# Redesigning a minibinder for a deazaflavin-dependent oxidoreductase

The target is a nitroreductase family deazaflavin-dependent oxidoreductase from an Anaerolineales bacterium.

Target sequence: MEQQLDEGLKQDRTIDITTIGRTTGAKRRIEIWFFNIDGRIYITGSPGTRGWYANMLANPKITFHLKCTVRGDIPGRAYPVTDTKERQRVLLAIFDELDGDRDLDMWITRSPLVEVDPCMDKVEIC

Starting binder: SDPRLREAEAVAQEILIAASPGGQAHADVIEPLLDEFELARRAGDDARARAIARQMLRAFRSNVRYYRENQIGSPDYFRRADRLIEELERVL

Modelled complex:
């Protein structure tokens, strides 16, 4: 079970996430991509304001919903990546996995970027 | 409050997921409206909640029209989107 979830975290791209809505406290589920970069899990989005990012800043508890090669719900915590050098390193690695050209400087300065720590051992506690 | 508004909330939550298939900008339009809808429902202001649900419906229709006109999206996306539009219309 945990090994199957680890394989989904290595192979999949399209997931849902559930965040805690910063305004009402209601759960907000959206579809999004994630990226596994050297064993670490990241979520990013286009430059600008993103509701899921604002929710994570207000409450870092999320649920990560694998739904492609493996199905499973993994509680986790989101940590904003704010250091410019780290943002550049991660976003370059993310862009290497994507098709098309994107404005790297705009993404480094303005895109939301979080690292997600999944709570694989004690899903109820995280 | 009105049970149809509880059903409208469930449909709107599905719309929020569907609003994301080409990027997250459309979810960023729908989620604030869903927040306001839920606040209105919690306050017992059913007329305001219904008006906001109509705003979400208009925003989602506009989003689906944009994707259809630009040929962005799968047949499965459009089938789901059209069903959600009909479901929200039915309860409003």
């Amino acid at each position: 079970m945990e090994q199957q979830l680890d394989e989904g975290l290595k192979q999949d791209r399209t997931i849902d996430i559930t965040t805690i809505g910063r305004t009402t406290g209601a759960k907000r589920r959206i579809e999004i991509w994630f990226f596994n970069i050297d064993g670490r899990i990241y979520i990013t989005g286009s430059p600008g304001t993103r509701g899921w990012y604002a929710n994570m800043l207000a409450n870092p508890k999320i649920t990560f919903h694998l739904k492609c090669t493996v199905r499973g719900d993994i509680p986790g915590r989101a940590y904003p990546v704010t250091d410019t050098k780290e943002r550049q390193r991660v976003l370059l690695a993310i862009f290497d996995e994507l098709d098309g050209d994107r404005d790297l400087d705009m993404w480094i300065t303005r895109s939301p970027l979080v690292e997600v720590d999944p709570c694989m051992d004690k899903v109820e506690i995280c | 409050s009105d049970p149809r508004l509880r059903e409208a909330e469930a449909v709107a939550q599905e719309i929020l997921i569907a609003a994301s298939p080409g990027g997250q900008a459309h979810a960023d339009v729908i989620e604030p409206l869903l927040d306001e809808f839920e606040l209105a429902r919690r306050a017992g202001d059913d007329a305001r909640a219904r008006a906001i649900a109509r705003q979400m419906l208009r925003a989602f229709r506009s989003n689906v029209r944009y994707y259809r006109e630009n040929q962005i999206g799968s047949p499965d996306y459009f089938r789901r989107a059209d069903r959600l539009i009909e479901e929200l219309e039915r309860v409003l």

Every structure here, and every gain, loss or tie, is a computational estimate rather than a measurement.

## Step 1: Ile17 to Leu

Problem: How does predicted binding shift, if at all, when the binder's Ile17 becomes Leu?

Solution: It shifts sharply downward. Ile17, in the first helix, rests against the target's Arg29. Leu is just as hydrophobic and only branches differently, yet the variant has no reliable placement on the target. The contacts do not explain so large a loss. The starting design remains the running best.

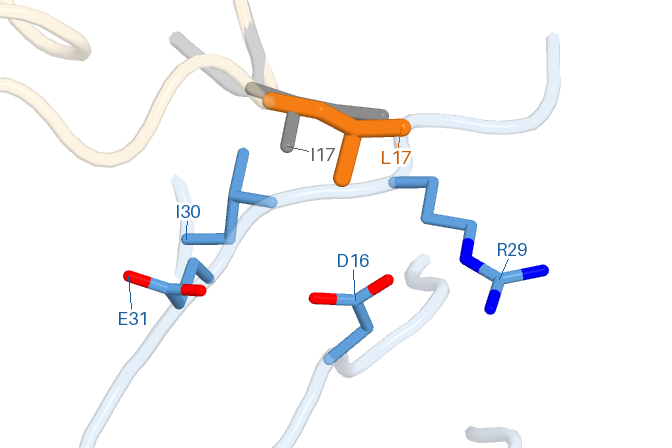
Ile17 to Leu near the target's Asp16, Arg29, Ile30 and Glu31, with the old side chain gray, the new one orange and target residues blue. The close-ups each come from a single predicted structure, whose polar contacts are dashed; the text counts only contacts that most of the models share.

## Step 2: Glu31 to Lys

Problem: Is the Glu31 to Lys variant predicted to bind more strongly or more weakly than the running best?

Solution: Far more weakly, so it is dropped. The binder's Glu31, in the second helix, lies against the target's Arg28 and hydrogen-bonds to its Asn55. Lys brings a positive charge beside that arginine and cannot accept a hydrogen bond, which may be why the modelled complex becomes uncertain.

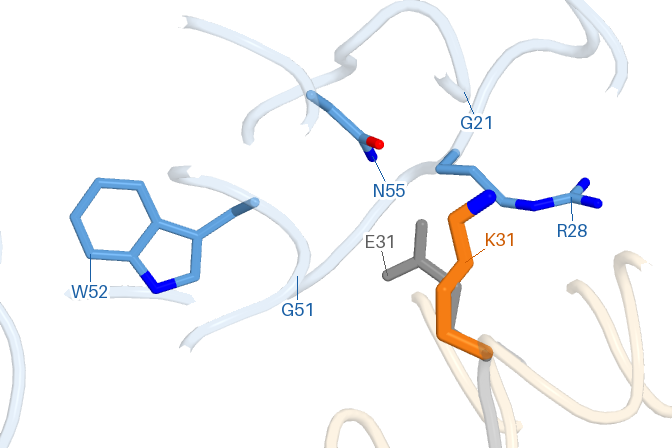
Glu31 to Lys, overlaid on the earlier pose, with the target's Arg28, Trp52 and Asn55.

## Step 3: Ser20 to Lys and Leu39 to Ser

Problem: How would you characterise the impact of Ser20 to Lys with Leu39 to Ser on the modelled bound state?

Solution: It is greatly destabilised, and neither mutation is kept. Ser20 grazes the target's Glu31 from the first helix, while Leu39 leans on the target's Thr24 from the second. No dependable pose emerges. Lys could crowd the first site, or Ser could leave the second uncovered.

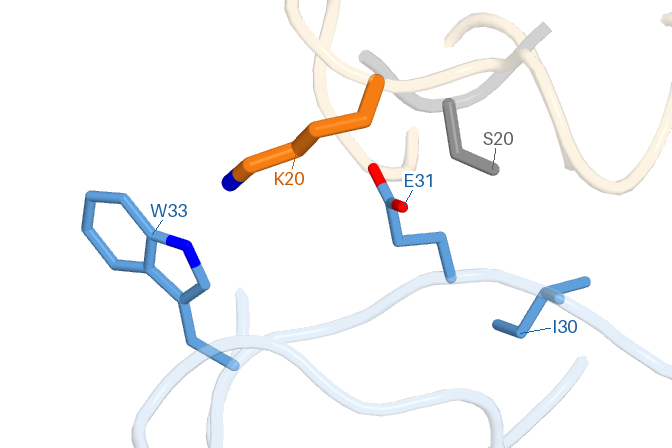
Ser20 to Lys beside the target's Ile30, Glu31 and Trp33.

## Step 4: Asp28 to Gln

Problem: After Asp28 to Gln, is the binder expected to attach better than before?

Solution: No, much less well, so Asp stays. From the second helix, Asp28 forms a salt bridge with the target's Arg50 and a hydrogen bond to its Gly51 backbone. Gln is longer and uncharged, and the variant finds no convincing fit. A short carboxylate seems suited to serving both partners at once.

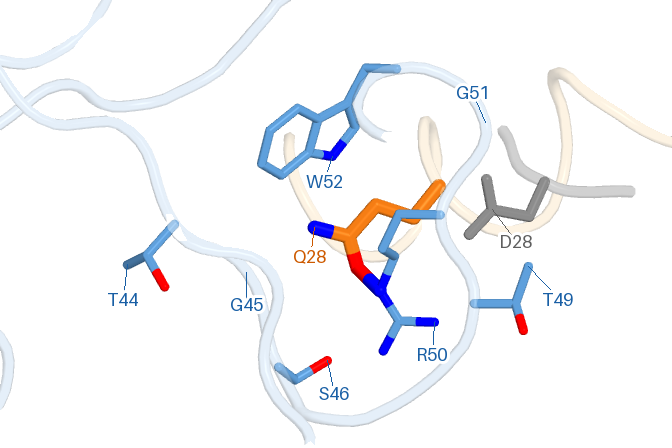
Asp28 to Gln among target residues including Thr49, Arg50, Gly51 and Trp52.

## Step 5: Gln24 to Tyr and Leu39 to Tyr

Problem: What do you predict Gln24 to Tyr with Leu39 to Tyr does to complex formation?

Solution: Complex formation is predicted to be heavily disfavoured, and the pair is discarded. Both positions are in the second helix, where Gln24 meets the target's Ile32 and Trp52, and Leu39 meets its Thr24. Aromatic rings may be too bulky, but with the variant's placement unresolved, neither can be singled out.

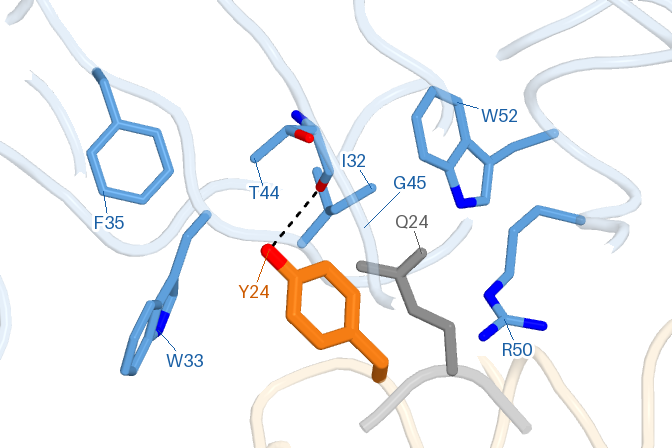
Gln24 to Tyr near the target's Ile32, Arg50 and Trp52.

## Step 6: Ser20 to Asp and Asp28 to Glu

Problem: Which way does predicted binding move with Ser20 to Asp and Asp28 to Glu?

Solution: Steeply downward, leaving no trustworthy pose, so both are dropped. Asp20 puts an acid near the target's acidic Glu31. Glu28 preserves the charge facing the target's Arg50, but its extra carbon could spoil the hydrogen bond to Gly51. Either mutation might be responsible.

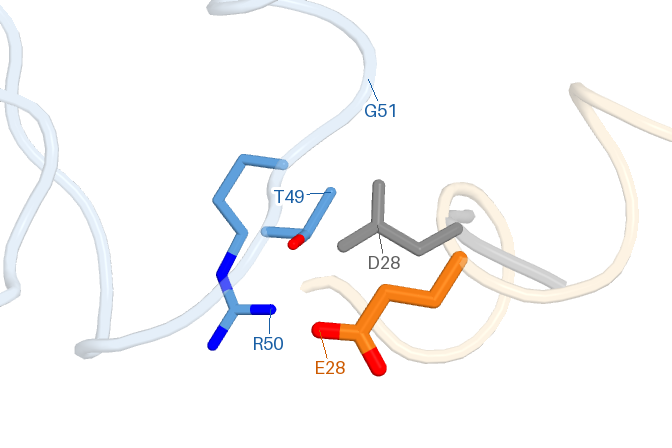
Asp28 to Glu, overlaid on the earlier pose, with the target's Thr49, Arg50 and Gly51.

## Step 7: Ala25 to Glu and Ile72 to Leu

Problem: With Ala25 to Glu and Ile72 to Leu, is the binder predicted to be stronger or weaker than the running best?

Solution: Stronger, and this becomes the running best. Neither original residue holds a steady target contact. Glu25, in the second helix, now brushes the target's Arg50, a suitable partner for an acid, while Leu72 remains a loop residue without a partner on the target.

The first helix also gains contacts. Gln13 hydrogen-bonds to the target's Arg29 backbone, and Ser20 settles against the target's Ile30 and hydrogen-bonds to its Glu31 backbone. This suggests better seating along that strand, though the credit cannot be divided between the mutations.

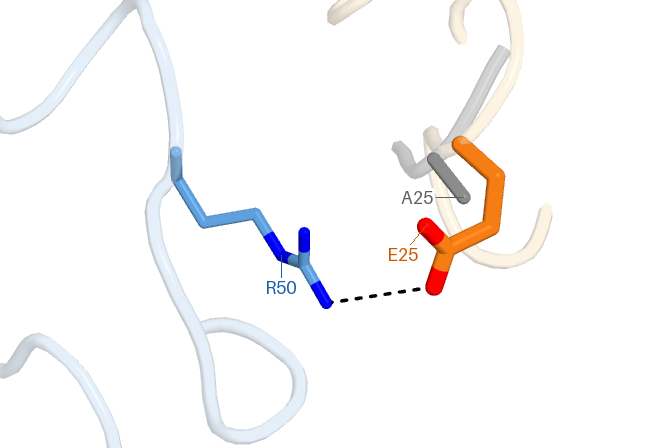
Ala25 to Glu beside the target's Arg50.

## Step 8: Ile17 to Leu

Problem: What does Ile17 to Leu do to the modelled bound state now that Glu25 and Leu72 are present?

Solution: It stabilises it, and Leu17 joins the running best. Where Ile met only the target's Arg29, Leu extends along its Arg29, Ile30 and Glu31. The binder's Leu16 also contacts the target's Arg28, although Gln13 loses its hydrogen bond.

This same mutation was strongly unfavourable in step 1, so Leu is not simply the superior residue. Its shape may pay off only once the helix is seated as in step 7.

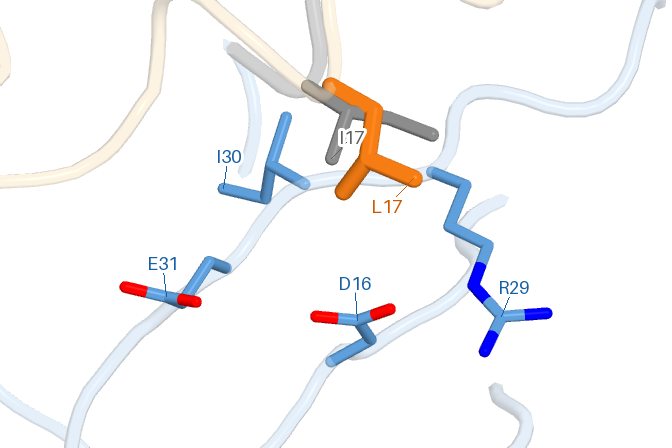
Ile17 to Leu with the target's Asp16, Arg29, Ile30 and Glu31.

## Step 9: Phe60 to Tyr

Problem: Should the binder attach better in the model after Phe60 to Tyr?

Solution: No, far less well, so Phe stays. Neither residue at this third-helix position makes steady contact with the target. Yet Leu17 loses the target's Glu31, and Ser20 loses both its Ile30 contact and its backbone hydrogen bond. The added hydroxyl may disturb the binder's internal packing and shift the first helix.

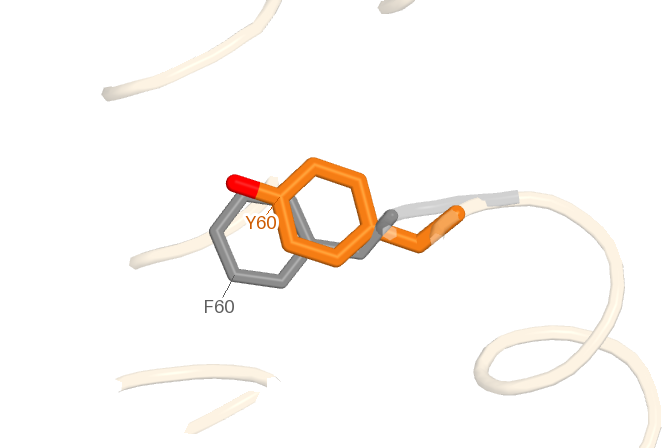
Phe60 to Tyr, with no target residue close enough to draw.

## Step 10: Leu16 to Arg and Asp35 to Glu

Problem: How do you expect Leu16 to Arg with Asp35 to Glu to affect complex formation?

Solution: It is predicted to be strongly disfavoured, and neither is retained. Leu16, in the first helix, covers the target's Arg28 and Ile30. Asp35, in the second, hydrogen-bonds to the target's Thr23 and forms a salt bridge with that same arginine. The variant cannot be placed with confidence. Arg16 might repel the target's Arg28, or Glu35 might overreach its partners.

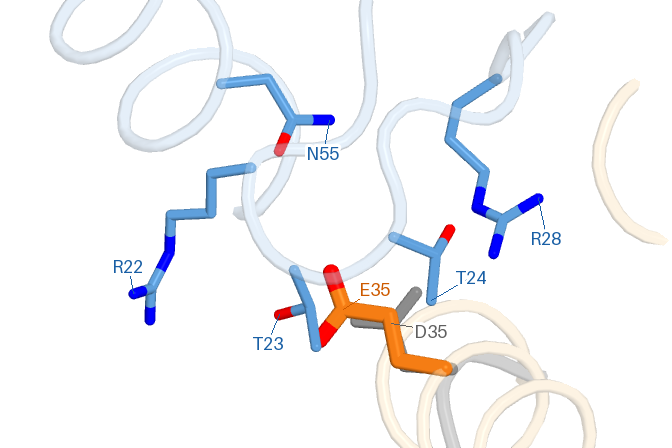
Asp35 to Glu, overlaid on the earlier pose, near the target's Thr23, Thr24 and Arg28.

## Step 11: Pro21 to Lys and Glu69 to Arg

Problem: Do Pro21 to Lys and Glu69 to Arg shift predicted binding?

Solution: Not appreciably, and the running best stands. Loop residue Pro21 touches the target's Glu31. Lys keeps that contact and adds a salt bridge, but also approaches the target's Lys67, so attraction and repulsion may cancel. Position 69, in the third helix, has no steady target contact either way. New contacts from Gln13 to the target's Arg29, and from Gln24 to its Thr44 and Arg50, bring no net gain.

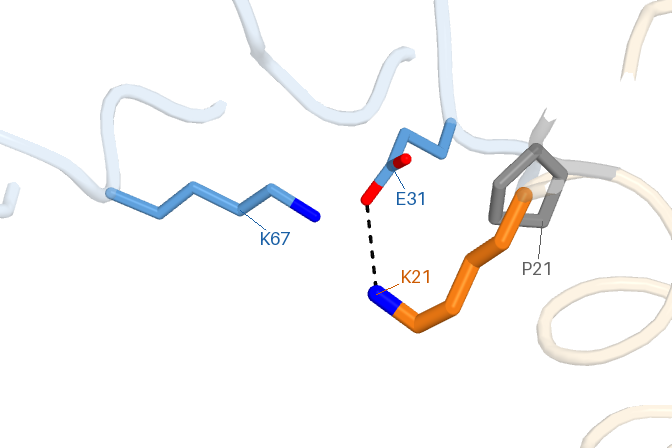
Pro21 to Lys with the target's Glu31 and Lys67.

## Step 12: Pro21 to Lys

Problem: Is Pro21 to Lys alone predicted to give a stronger or weaker binder than the running best?

Solution: Neither: it is about on par and is not adopted. Lys21 again pairs with the target's Glu31 close to its Lys67, while the binder's Gln24 picks up the target's Thr44, Arg50 and Trp52. Arg69 was therefore probably not hiding a benefit.

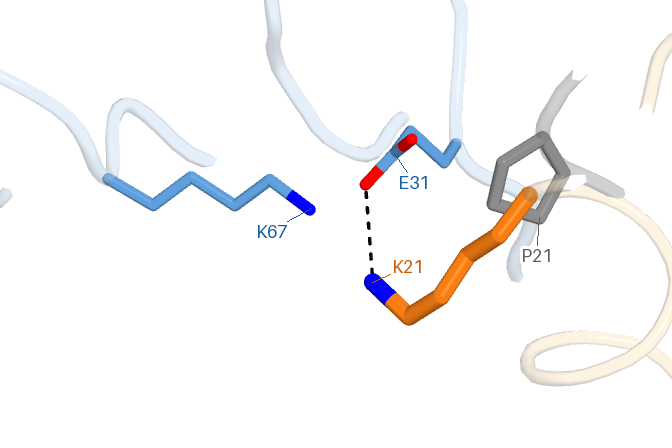
Pro21 to Lys beside the target's Glu31 and Lys67.

## Step 13: Glu31 to Arg

Problem: How does the computed bound state respond to Glu31 to Arg?

Solution: It is severely destabilised, so the binder keeps Glu31. The acid sits against the target's Arg28 and bonds to its Asn55, whereas the Arg variant has no settled pose. Lys behaved similarly in step 2, suggesting that this site resists positive charge.

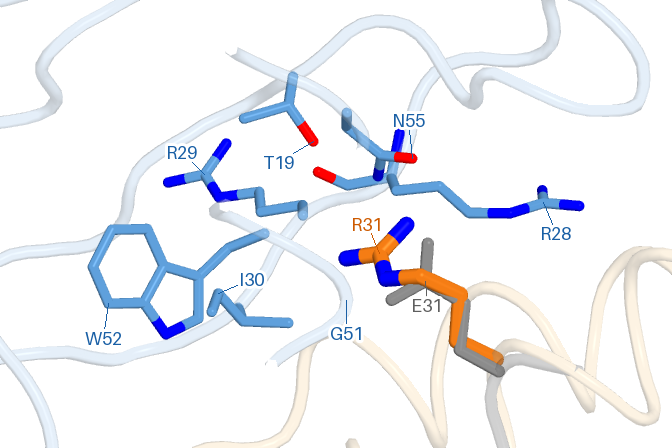
Glu31 to Arg, overlaid on the earlier pose, near the target's Arg28, Trp52 and Asn55.

## Step 14: Pro3 to Glu and Pro21 to Lys

Problem: After Pro3 to Glu and Pro21 to Lys, is attachment predicted to improve?

Solution: No, it is about as before, and neither is carried forward. Position 3, at the start of the first helix, engages the target in neither form. Lys21 repeats its salt bridge to the target's Glu31 near Lys67, and Gln24 again gains the target's Arg50. A new salt bridge need not help when a like charge lies next door.

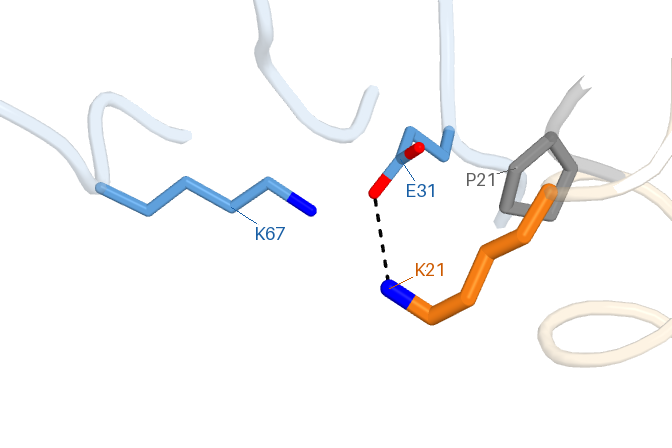
Pro21 to Lys alongside the target's Glu31 and Lys67.

## Step 15: Leu16 to Ile and Asp28 to Ser

Problem: What is your prediction for complex formation with Leu16 to Ile and Asp28 to Ser?

Solution: It is predicted to be greatly disfavoured, with no credible pose, and both are set aside. Ile changes the shape that meets the target's Arg28 and Ile30, while Ser cannot form a salt bridge with its Arg50. The lost charge is a plausible cause, given step 4, but Ile16 may contribute.

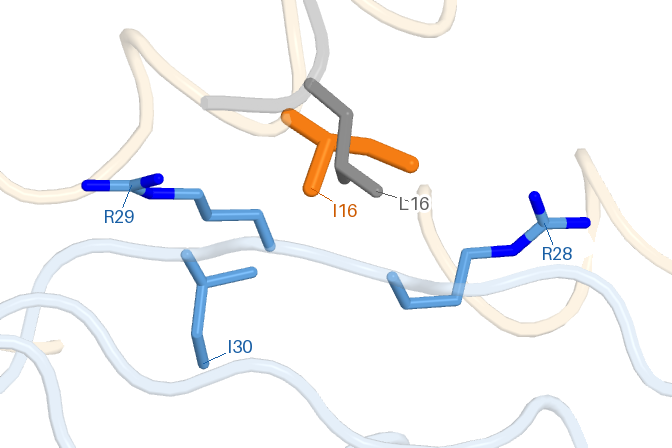
Leu16 to Ile near the target's Arg28, Arg29 and Ile30.

## Step 16: Gln24 to Asn and Glu31 to Arg

Problem: How is binding predicted to shift with Gln24 to Asn and Glu31 to Arg?

Solution: Far downward, so the running best is unchanged. Asn shortens a side chain that now only skims the target's Ile32, Arg50 and Trp52. Arg31 again replaces the acid facing the target's Arg28 and Asn55, and the pose is again uncertain. Arg31 alone did this in step 13, so we learn little about Asn24.

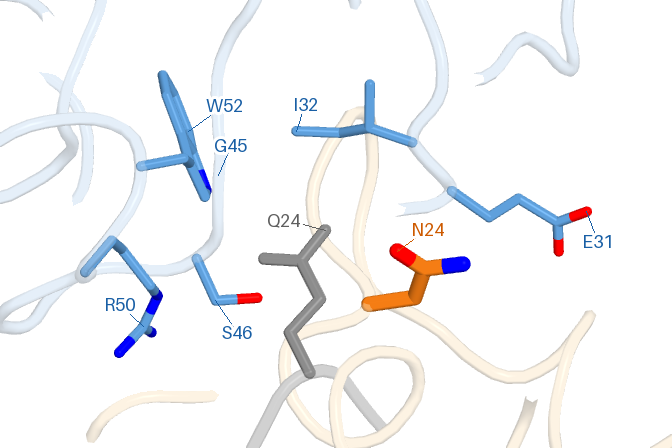
Gln24 to Asn near the target's Ile32, Arg50 and Trp52.

## Step 17: Ala10 to Glu

Problem: Does Ala10 to Glu make the binder stronger or weaker than the running best in the prediction?

Solution: Neither, so Ala stays. This first-helix position has no lasting target contact before or after, and the new charge appears to be tolerated without being used.

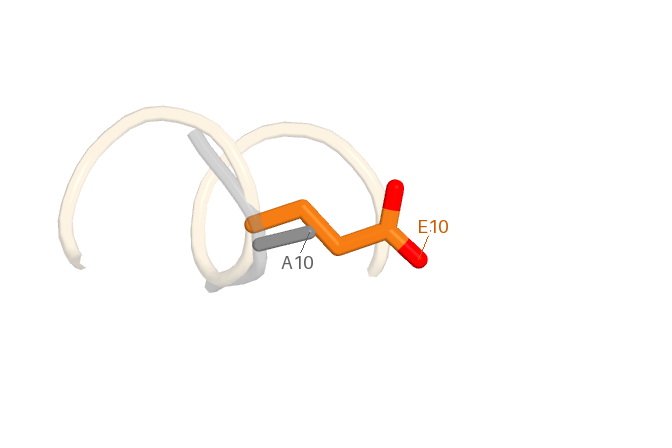
Ala10 to Glu, with no target residue near enough to show.

## Step 18: Ser20 to Asp

Problem: What impact does Ser20 to Asp have on the modelled bound state?

Solution: It is destabilised, and Ser is kept. Ser20 nestles against the target's Ile30 and hydrogen-bonds to its Glu31 backbone. Asp loses both interactions and merely grazes that glutamate, perhaps because the two acids repel. A new contact between Leu17 and the target's Asp16 does not compensate.

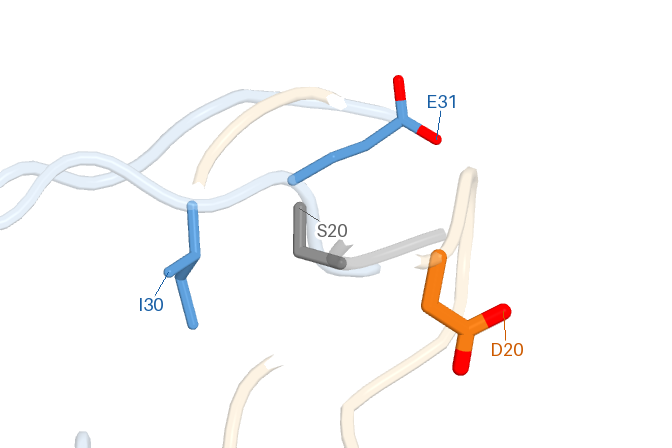
Ser20 to Asp beside the target's Ile30 and Glu31.

## What this target wants

The best design comes from step 8 and carries Ile17 to Leu, Ala25 to Glu and Ile72 to Leu. It is predicted to bind far better than the starting design, with a confidently modelled interface.

Final binder: SDPRLREAEAVAQEILLAASPGGQEHADVIEPLLDEFELARRAGDDARARAIARQMLRAFRSNVRYYRENQLGSPDYFRRADRLIEELERVL

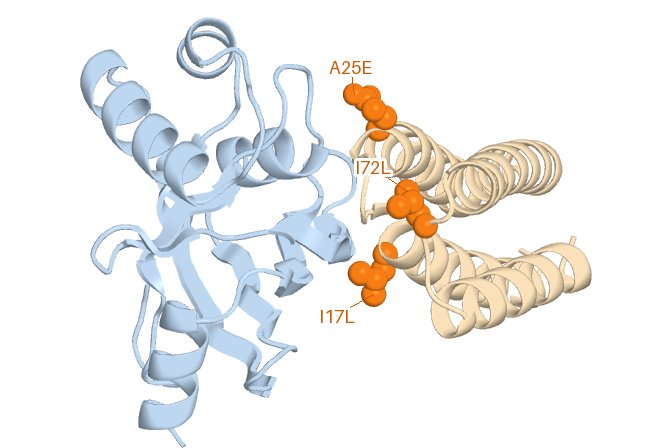
The final complex, with the target pale blue, the binder pale orange and side chains that differ from the start as orange spheres.

The predictions favour an acidic second helix facing the target's arginines. The binder's Glu25 and Asp28 form salt bridges with the target's Arg50, and Asp28 also bonds to the Gly51 backbone. The binder's Glu31, Leu34, Asp35 and Glu38 surround the target's Arg28, with Glu31 also reaching Asn55. Asp35, Glu38, Leu39 and Arg42 hold the target's Thr23 and Thr24 loop, although these positions were changed only in pairs of mutations or not at all.

Along the target's strand from Arg28 to Glu31, the predictions favour hydrophobic Leu16 and Leu17, followed by a small, hydrogen-bonding Ser20. The benefit of Leu17 appears only with Glu25 and Leu72 in place, and Lys offers no advantage over Pro at position 21.

They argue against a positive charge at binder position 31, an acid at 20 and Tyr in place of Phe60, despite that residue's distance from the target. Every variant that replaces Asp28 also fares much worse, so a short acid is the favoured choice there.